# Mutating a nanobody against a MoaF-like protein

The starting design was a 120-residue nanobody, modelled with all three CDR loops against strands and loops of a MoaF-like domain-containing protein from Bacteroidota.

Target sequence: MKNSLTGKTFLADLGAFKSELFFESENSLVFKIVDGGGPGEQGHTEKVQITISQVRPQVYMVAWKEATGATVTHIEDHENGILYSNATLPDGSFYPMKGTIRIL

Starting nanobody: QVQLQESGGGLVQPGGSLRLSCAASGSIRSFLSLGWYRQDPGKGRELVALIFFLGGTKYAGSVKGRFTISRDNAKNTVYLEMSSLKPEDTAVYYCNAKRGVDINDIEEFWGQGTQVTVSS

A model of the two together, with the target as the first chain:
Amino acid sequence: MKNSLTGKTFLADLGAFKSELFFESENSLVFKIVDGGGPGEQGHTEKVQITISQVRPQVYMVAWKEATGATVTHIEDHENGILYSNATLPDGSFYPMKGTIRIL
Amino acid sequence: QVQLQESGGGLVQPGGSLRLSCAASGSIRSFLSLGWYRQDPGKGRELVALIFFLGGTKYAGSVKGRFTISRDNAKNTVYLEMSSLKPEDTAVYYCNAKRGVDINDIEEFWGQGTQVTVSS
Repeated sequence: MKNSLTGKTFLADLGAFKSELFFESENSLVFKIVDGGGPGEQGHTEKVQITISQVRPQVYMVAWKEATGATVTHIEDHENGILYSNATLPDGSFYPMKGTIRIL
Repeated sequence: QVQLQESGGGLVQPGGSLRLSCAASGSIRSFLSLGWYRQDPGKGRELVALIFFLGGTKYAGSVKGRFTISRDNAKNTVYLEMSSLKPEDTAVYYCNAKRGVDINDIEEFWGQGTQVTVSS
């Protein structure tokens, strides 16, 4: 089943940093860190393979692994503009985060 | 409560180098960002450098290329390596850390500050 995120770009704001999330296809995402990457350099950009599940209308669980070995799981409530993001780094550091998500 | 304690400040000649350290009383792995701010008398604190949990860094334009922020998670310490110091870098330097799950409830921690004086 085609999800409604494909072809769209969203701004994820988690306080400490912001990223743009482009859902390139049903199984791929390009993210770009737009705040928290330094004022003189464009933020880190990476294409990742995603697993996406529709929890309910306009609410998705999106998960991926980054090239560093970091893992990310999102709950994206596009109805209410709420984002939950869990990041686990290769060293085991764990960052549960809650913020906002909106379409660009 | 996490406490932050700066060290490594002092008097240095122009062109010299210093390394500031900020020791945390607990794990720095829990912080979304760690950084350094500085303050002239009678002014607000200005950002010097930040390091984010994913490894990204941010520098004030006036220090880019001369200062380097880093961290050592095993020692629960964040560092500011300062080189090519100028009299304009004279300030009290404060360690800062931010932690929290919810964007609307971010905890912020500050050290007591360490004086850096650059003068001939």

Numbering is sequential along each chain, without antibody conventions. In CDR1, Arg29 formed a salt bridge with target Asp91. In CDR2, Phe53 lay against target Phe17, Tyr95 and Met97, while Lys58 paired with target Asp35. CDR3 ran alongside a target strand, with Val101 and Ile103 making backbone hydrogen bonds to target Lys98.

All structures and binding effects here are computed predictions, not experimental measurements. Each step made one nanobody mutation in the best design so far, called the reference.

## 1. Gly100→Ser

Gly100→Ser in CDR3 gave a poorer predicted binder. Glycine had only grazed target Pro96, and the serine variant could not be placed confidently. The loop may need glycine's compactness or backbone freedom just before its strand pairing.

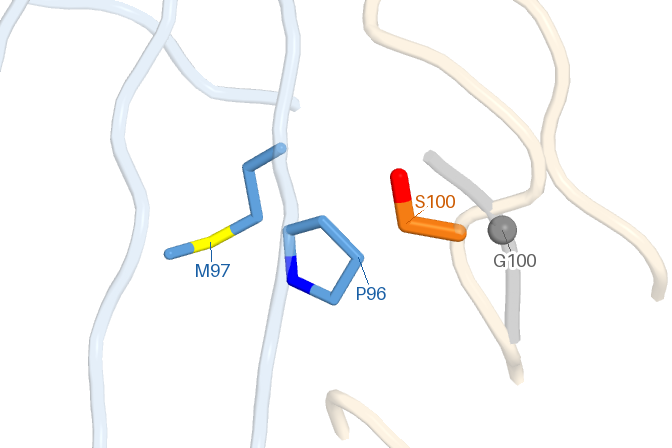
Gly100→Ser overlaid on the earlier pose near target Pro96 and Met97, with the old residue gray, the new orange and the target blue. In every panel, a dashed line is a polar contact in that particular model; only those that persist from model to model count as bonds in the text.

## 2. Phe53→Met

With Phe53→Met, the nanobody was a poorer predicted binder. The CDR2 ring had nestled against target Phe17, Tyr95 and Met97, whereas methionine yielded no reliable pose. A flexible chain probably fits this partly aromatic patch less well than a flat ring.

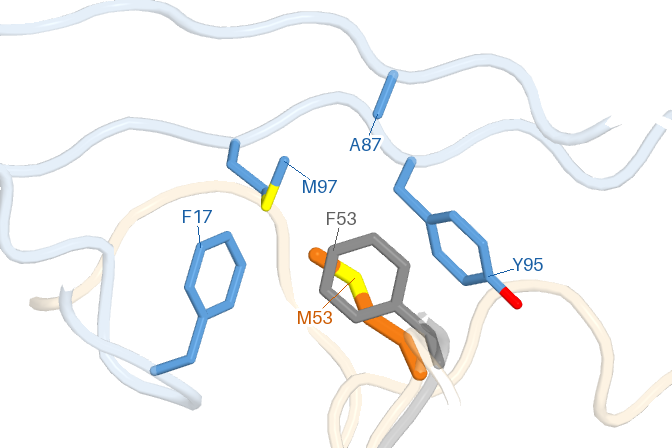
Phe53→Met with target Phe17, Ala87, Tyr95 and Met97.

## 3. Tyr59→Phe

Tyr59→Phe in CDR2 left predicted binding about unchanged. Tyrosine had brushed target Pro39, while phenylalanine made no lasting contact, so the hydroxyl seemed dispensable. Also lost, at no evident cost, were Phe52's packing on target Ala16 and Thr57's backbone bond to target Gly38.

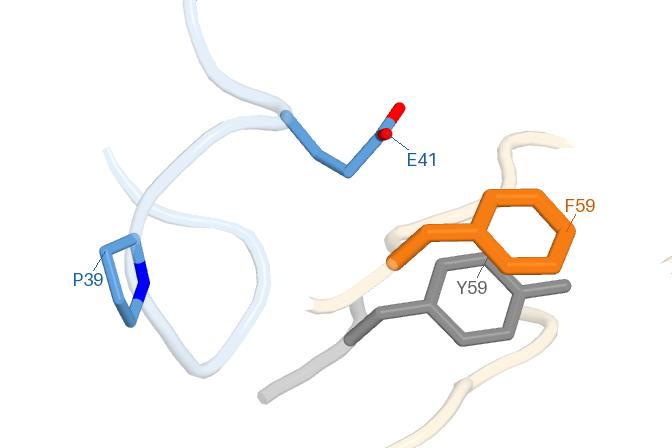
Tyr59→Phe with target Pro39 and Glu41.

## 4. Thr57→Arg

The Thr57→Arg variant was a comparable predicted binder. This CDR2 position gave up its backbone hydrogen bond to target Gly38, and arginine merely skimmed target Gly37, finding no partner for its charge.

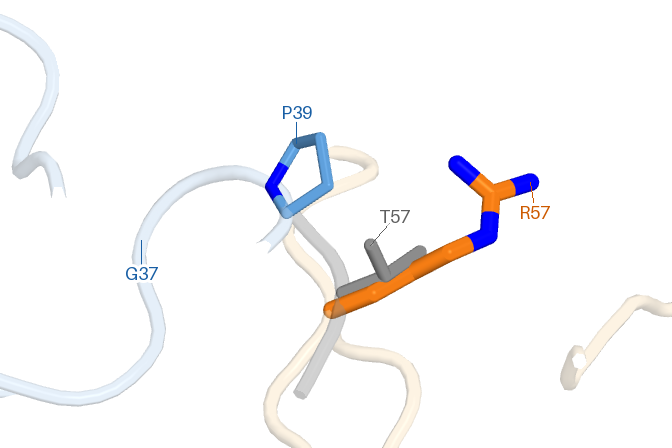
Thr57→Arg with target Gly37 and Pro39.

## 5. Asp102→Gln

Asp102→Gln produced a poorer predicted binder. The CDR3 aspartate had both leaned on target Lys98 and formed a salt bridge with it; with glutamine, the pose was uncertain. A neutral amide cannot make that ion pair, which plausibly explains the decline.

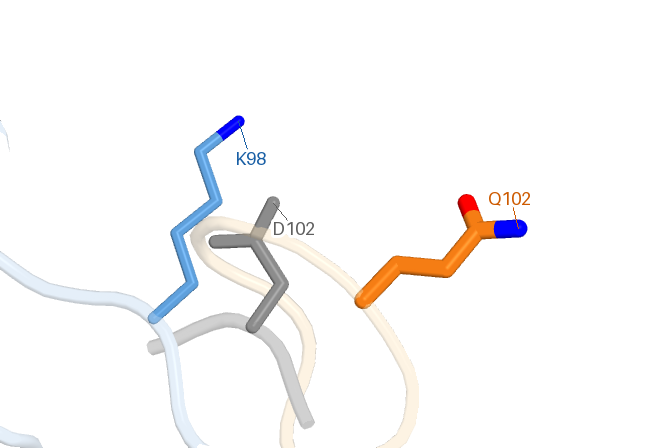
Asp102→Gln overlaid on the earlier pose beside target Lys98.

## 6. Phe53→Leu

Phe53→Leu made a poorer predicted binder, with no dependable pose. Leucine is hydrophobic but smaller and branched, and probably could not span target Phe17, Tyr95 and Met97 as the ring had.

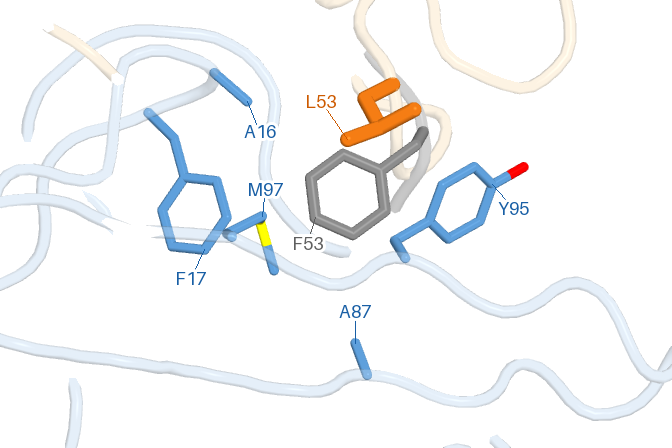
Phe53→Leu with target Ala16, Phe17, Ala87, Tyr95 and Met97.

## 7. Ser30→Arg

After Ser30→Arg in CDR1, predicted binding was much the same. Both residues made only glancing contact with target Tyr95, so the longer chain added no useful interaction. The Phe52 and Thr57 contacts lost in step 3 disappeared here too.

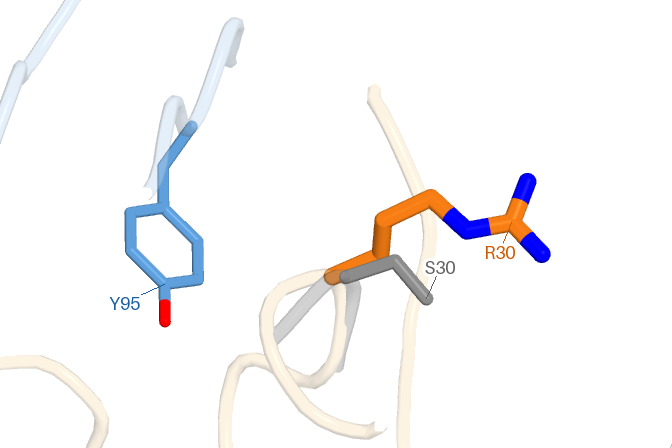
Ser30→Arg beside target Tyr95.

## 8. Ile103→Arg

Ile103→Arg resulted in a poorer predicted binder. Isoleucine had rested on target Asp13, Leu14, Gly15 and Gly99 while its backbone paired with target Lys98. The arginine variant had no convincing placement despite the nearby aspartate, perhaps because its broad guanidinium group fitted badly.

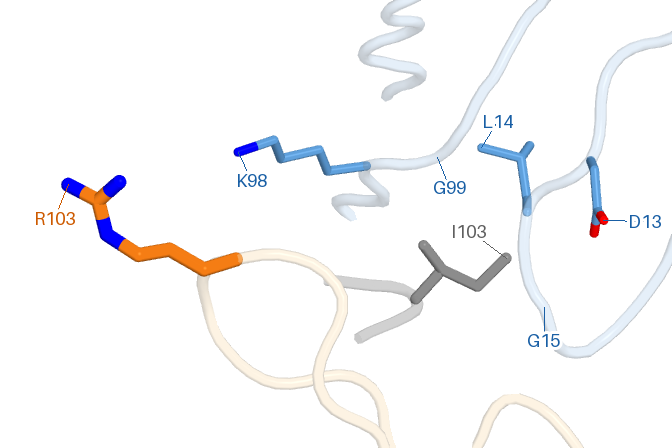
Ile103→Arg overlaid on the earlier pose with target Asp13, Leu14, Gly15, Lys98 and Gly99.

## 9. Phe31→Gly

The nanobody carrying Phe31→Gly was a far poorer predicted binder and lacked a trustworthy pose. The ring had hardly reached target Tyr95, so direct contacts do not explain so large a drop. It may instead support the shape of CDR1, which glycine would loosen.

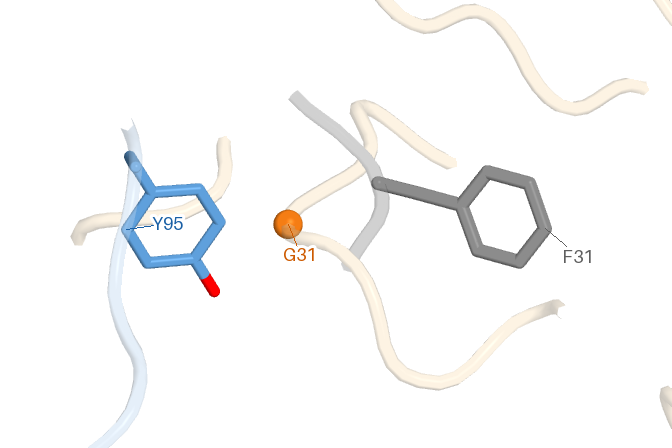
Phe31→Gly overlaid on the earlier pose near target Tyr95.

## 10. Phe53→Trp

Phe53→Trp yielded a poorer predicted binder, again without a secure pose. With methionine, leucine and now a larger aromatic all falling short, the patch at target Phe17, Tyr95 and Met97 appeared to favor phenylalanine's particular size and shape.

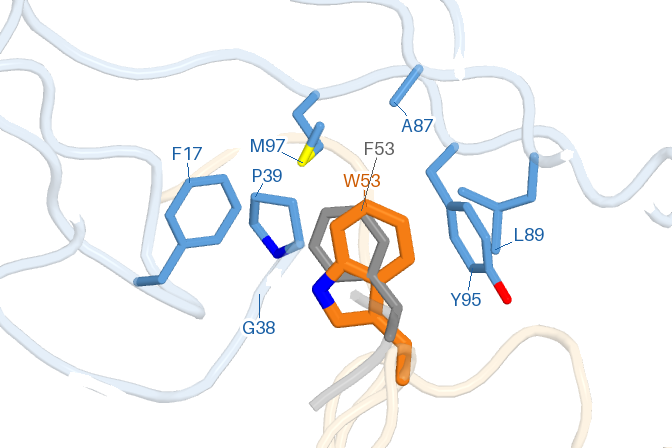
Phe53→Trp with nearby target residues, including Phe17, Tyr95 and Met97.

## 11. Arg29→Ser

Arg29→Ser made little difference to predicted binding. Serine kept the backbone hydrogen bond to target Tyr95 but lost the salt bridge to target Asp91, and Thr57's bond to target Gly38 also went. That CDR1 ion pair apparently contributed little in this design.

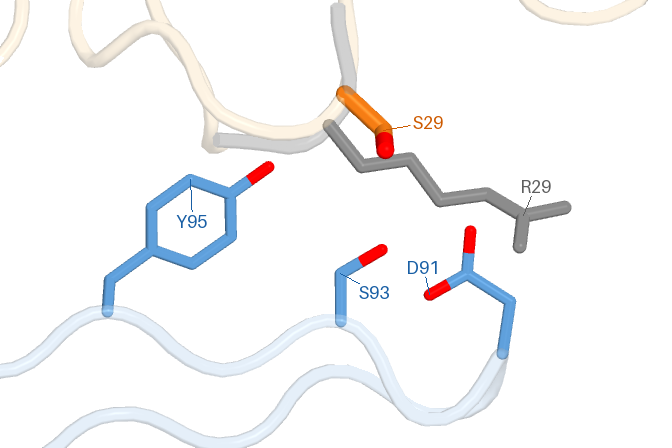
Arg29→Ser with target Asp91, Ser93 and Tyr95.

## 12. Ile103→Lys

Ile103→Lys gave a better predicted binder, which became the reference. Lysine retained isoleucine's packing and backbone bond, reached target Thr100 and added a salt bridge to target Asp13. Its slender chain could apparently lie along the surface and deliver a charge where arginine had not fitted. Phe52's contact with target Ala16 and Thr57's bond to target Gly38 were lost.

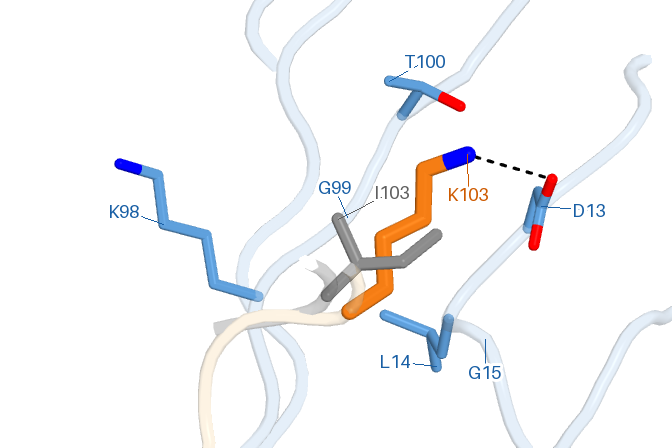
Ile103→Lys with target Asp13, Leu14, Gly15, Lys98, Gly99 and Thr100.

## 13. Leu54→Phe

Adding Leu54→Phe in CDR2 made a better predicted binder, and the mutation was carried forward with Lys103. Leucine had touched target Leu89; the ring lay instead against target Phe17 and Ile33, probably covering more hydrophobic surface. Phe53 gained target Ala87, and the nanobody's own Lys98 met target Ala16. Meanwhile, Asp102 stopped packing against target Lys98, and Lys103 left target Gly15.

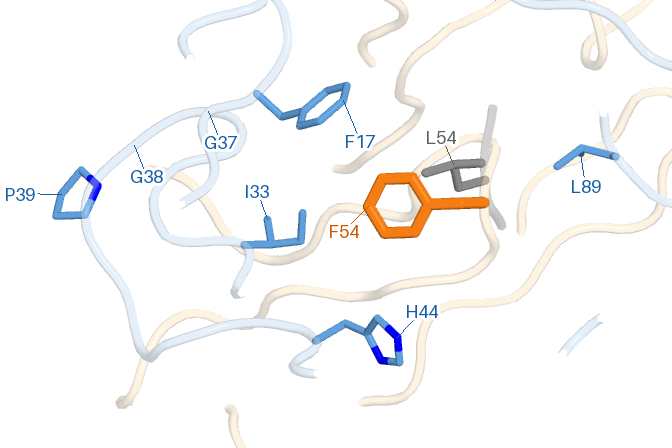
Leu54→Phe with nearby target residues, including Phe17, Ile33 and Leu89.

## 14. Ser30→Lys

With Ser30→Lys came a far poorer predicted binder that could not be docked with confidence. Serine had no persistent target contact in this reference, so the contacts offer no explanation. Arginine had been tolerated here in the starting design, which cautions against simply blaming positive charge.

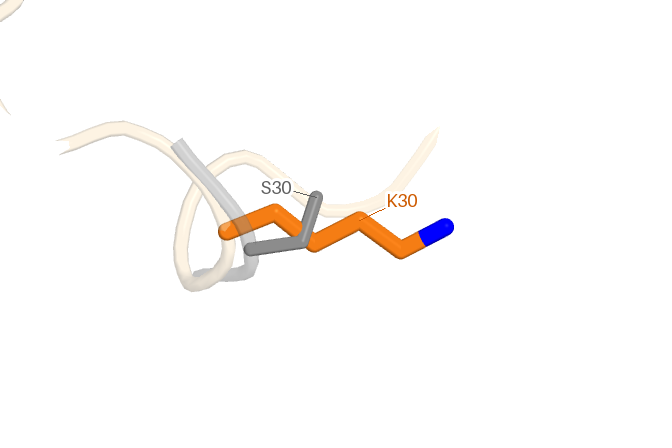
Ser30→Lys, with no target residue close enough to be drawn.

## 15. Tyr59→Gly

The Tyr59→Gly variant was a better predicted binder and became the reference, keeping Lys103 and Phe54. Tyrosine had only skirted target Gly40 and Glu41, whereas glycine formed a backbone hydrogen bond with target Gln42. Thr57 made another with target His44, Phe54 traded target Phe17 for His44, and Lys58 reached target Val34, while framework Lys64 left target Glu41. Removing the ring, which phenylalanine had preserved in step 3, probably let the two backbones approach and pair.

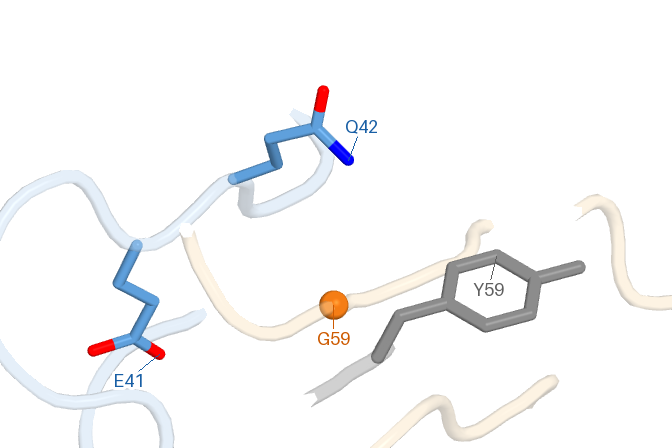
Tyr59→Gly with target Glu41 and Gln42.

## 16. Lys103→Arg

Lys103→Arg produced a far poorer predicted binder. Arginine abandoned the salt bridge to target Asp13 and the backbone bond to target Lys98, instead touching target Pro96 and Met97 and hydrogen-bonding to target Asn86 and the Met97 backbone. Phe54 regained target Phe17, but Gly59, Lys58 and Val101 lost their contacts with target Gln42, Val34 and Pro96, respectively. As in step 8, positive charge alone seemed insufficient without the right shape.

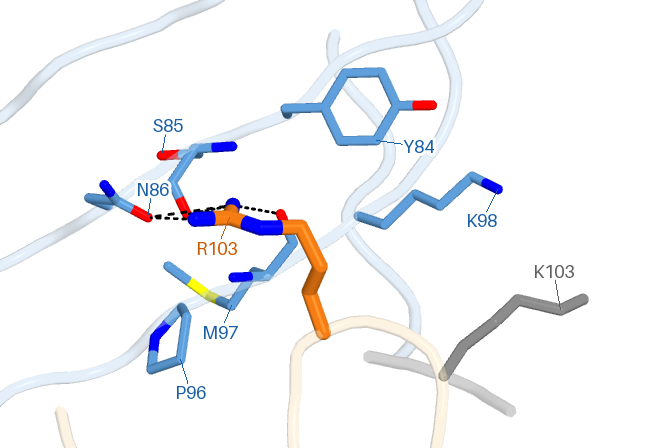
Lys103→Arg, with the old binder overlaid on the new pose near target residues including Asn86, Pro96 and Met97.

## 17. Arg29→Leu

Arg29→Leu left a far poorer predicted binder, with no well-defined pose. Arginine had bonded to target Asp91 and Tyr95. Since serine had shed the salt bridge harmlessly, leucine's branched hydrophobic bulk may be the problem, although the two were tested in different references.

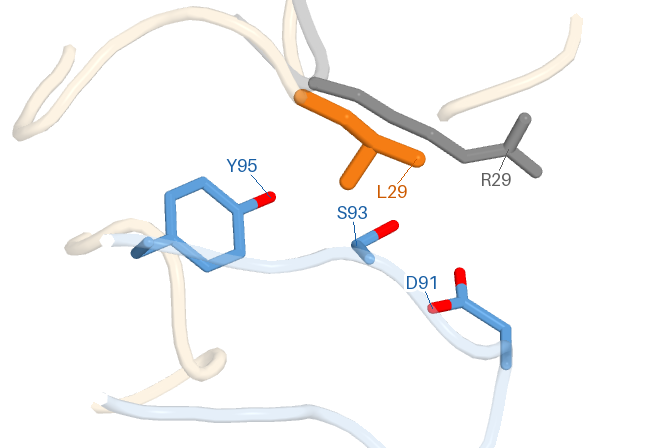
Arg29→Leu overlaid on the earlier pose with target Asp91, Ser93 and Tyr95.

## The resulting design

The best design came from step 15 and carried Leu54→Phe/Tyr59→Gly/Ile103→Lys. It was a far better predicted binder than the start, with a confidently modelled interface.

Final nanobody: QVQLQESGGGLVQPGGSLRLSCAASGSIRSFLSLGWYRQDPGKGRELVALIFFFGGTKGAGSVKGRFTISRDNAKNTVYLEMSSLKPEDTAVYYCNAKRGVDKNDIEEFWGQGTQVTVSS

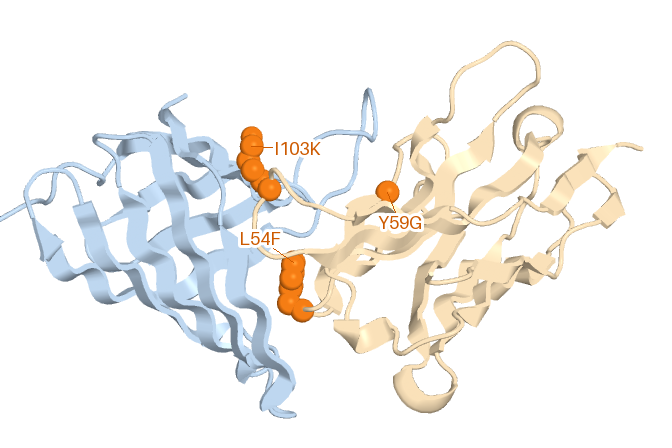
The final complex, with the target pale blue, the nanobody pale orange and the changed side chains as orange spheres.

The predictions favor a hydrophobic center flanked by two stretches of backbone pairing. In the center, they favor phenylalanine at nanobody position 53, against target Phe17, Ala87, Leu89, Tyr95 and Met97, and at 54, against target Ile33 and His44. On one flank, glycine at 59 suits the pairing of CDR2 with target Gln42 and His44, with Lys58 bridging to target Glu41. On the other, Val101 and Lys103 pair with target Lys98, and lysine's slim, charged chain suits target Asp13.

The predictions also favor keeping the nanobody's Phe31, Gly100 and Asp102, and a polar residue at 29. They argue against methionine, leucine or tryptophan at 53, a ring at 59, arginine at 103, leucine at 29 and lysine at 30.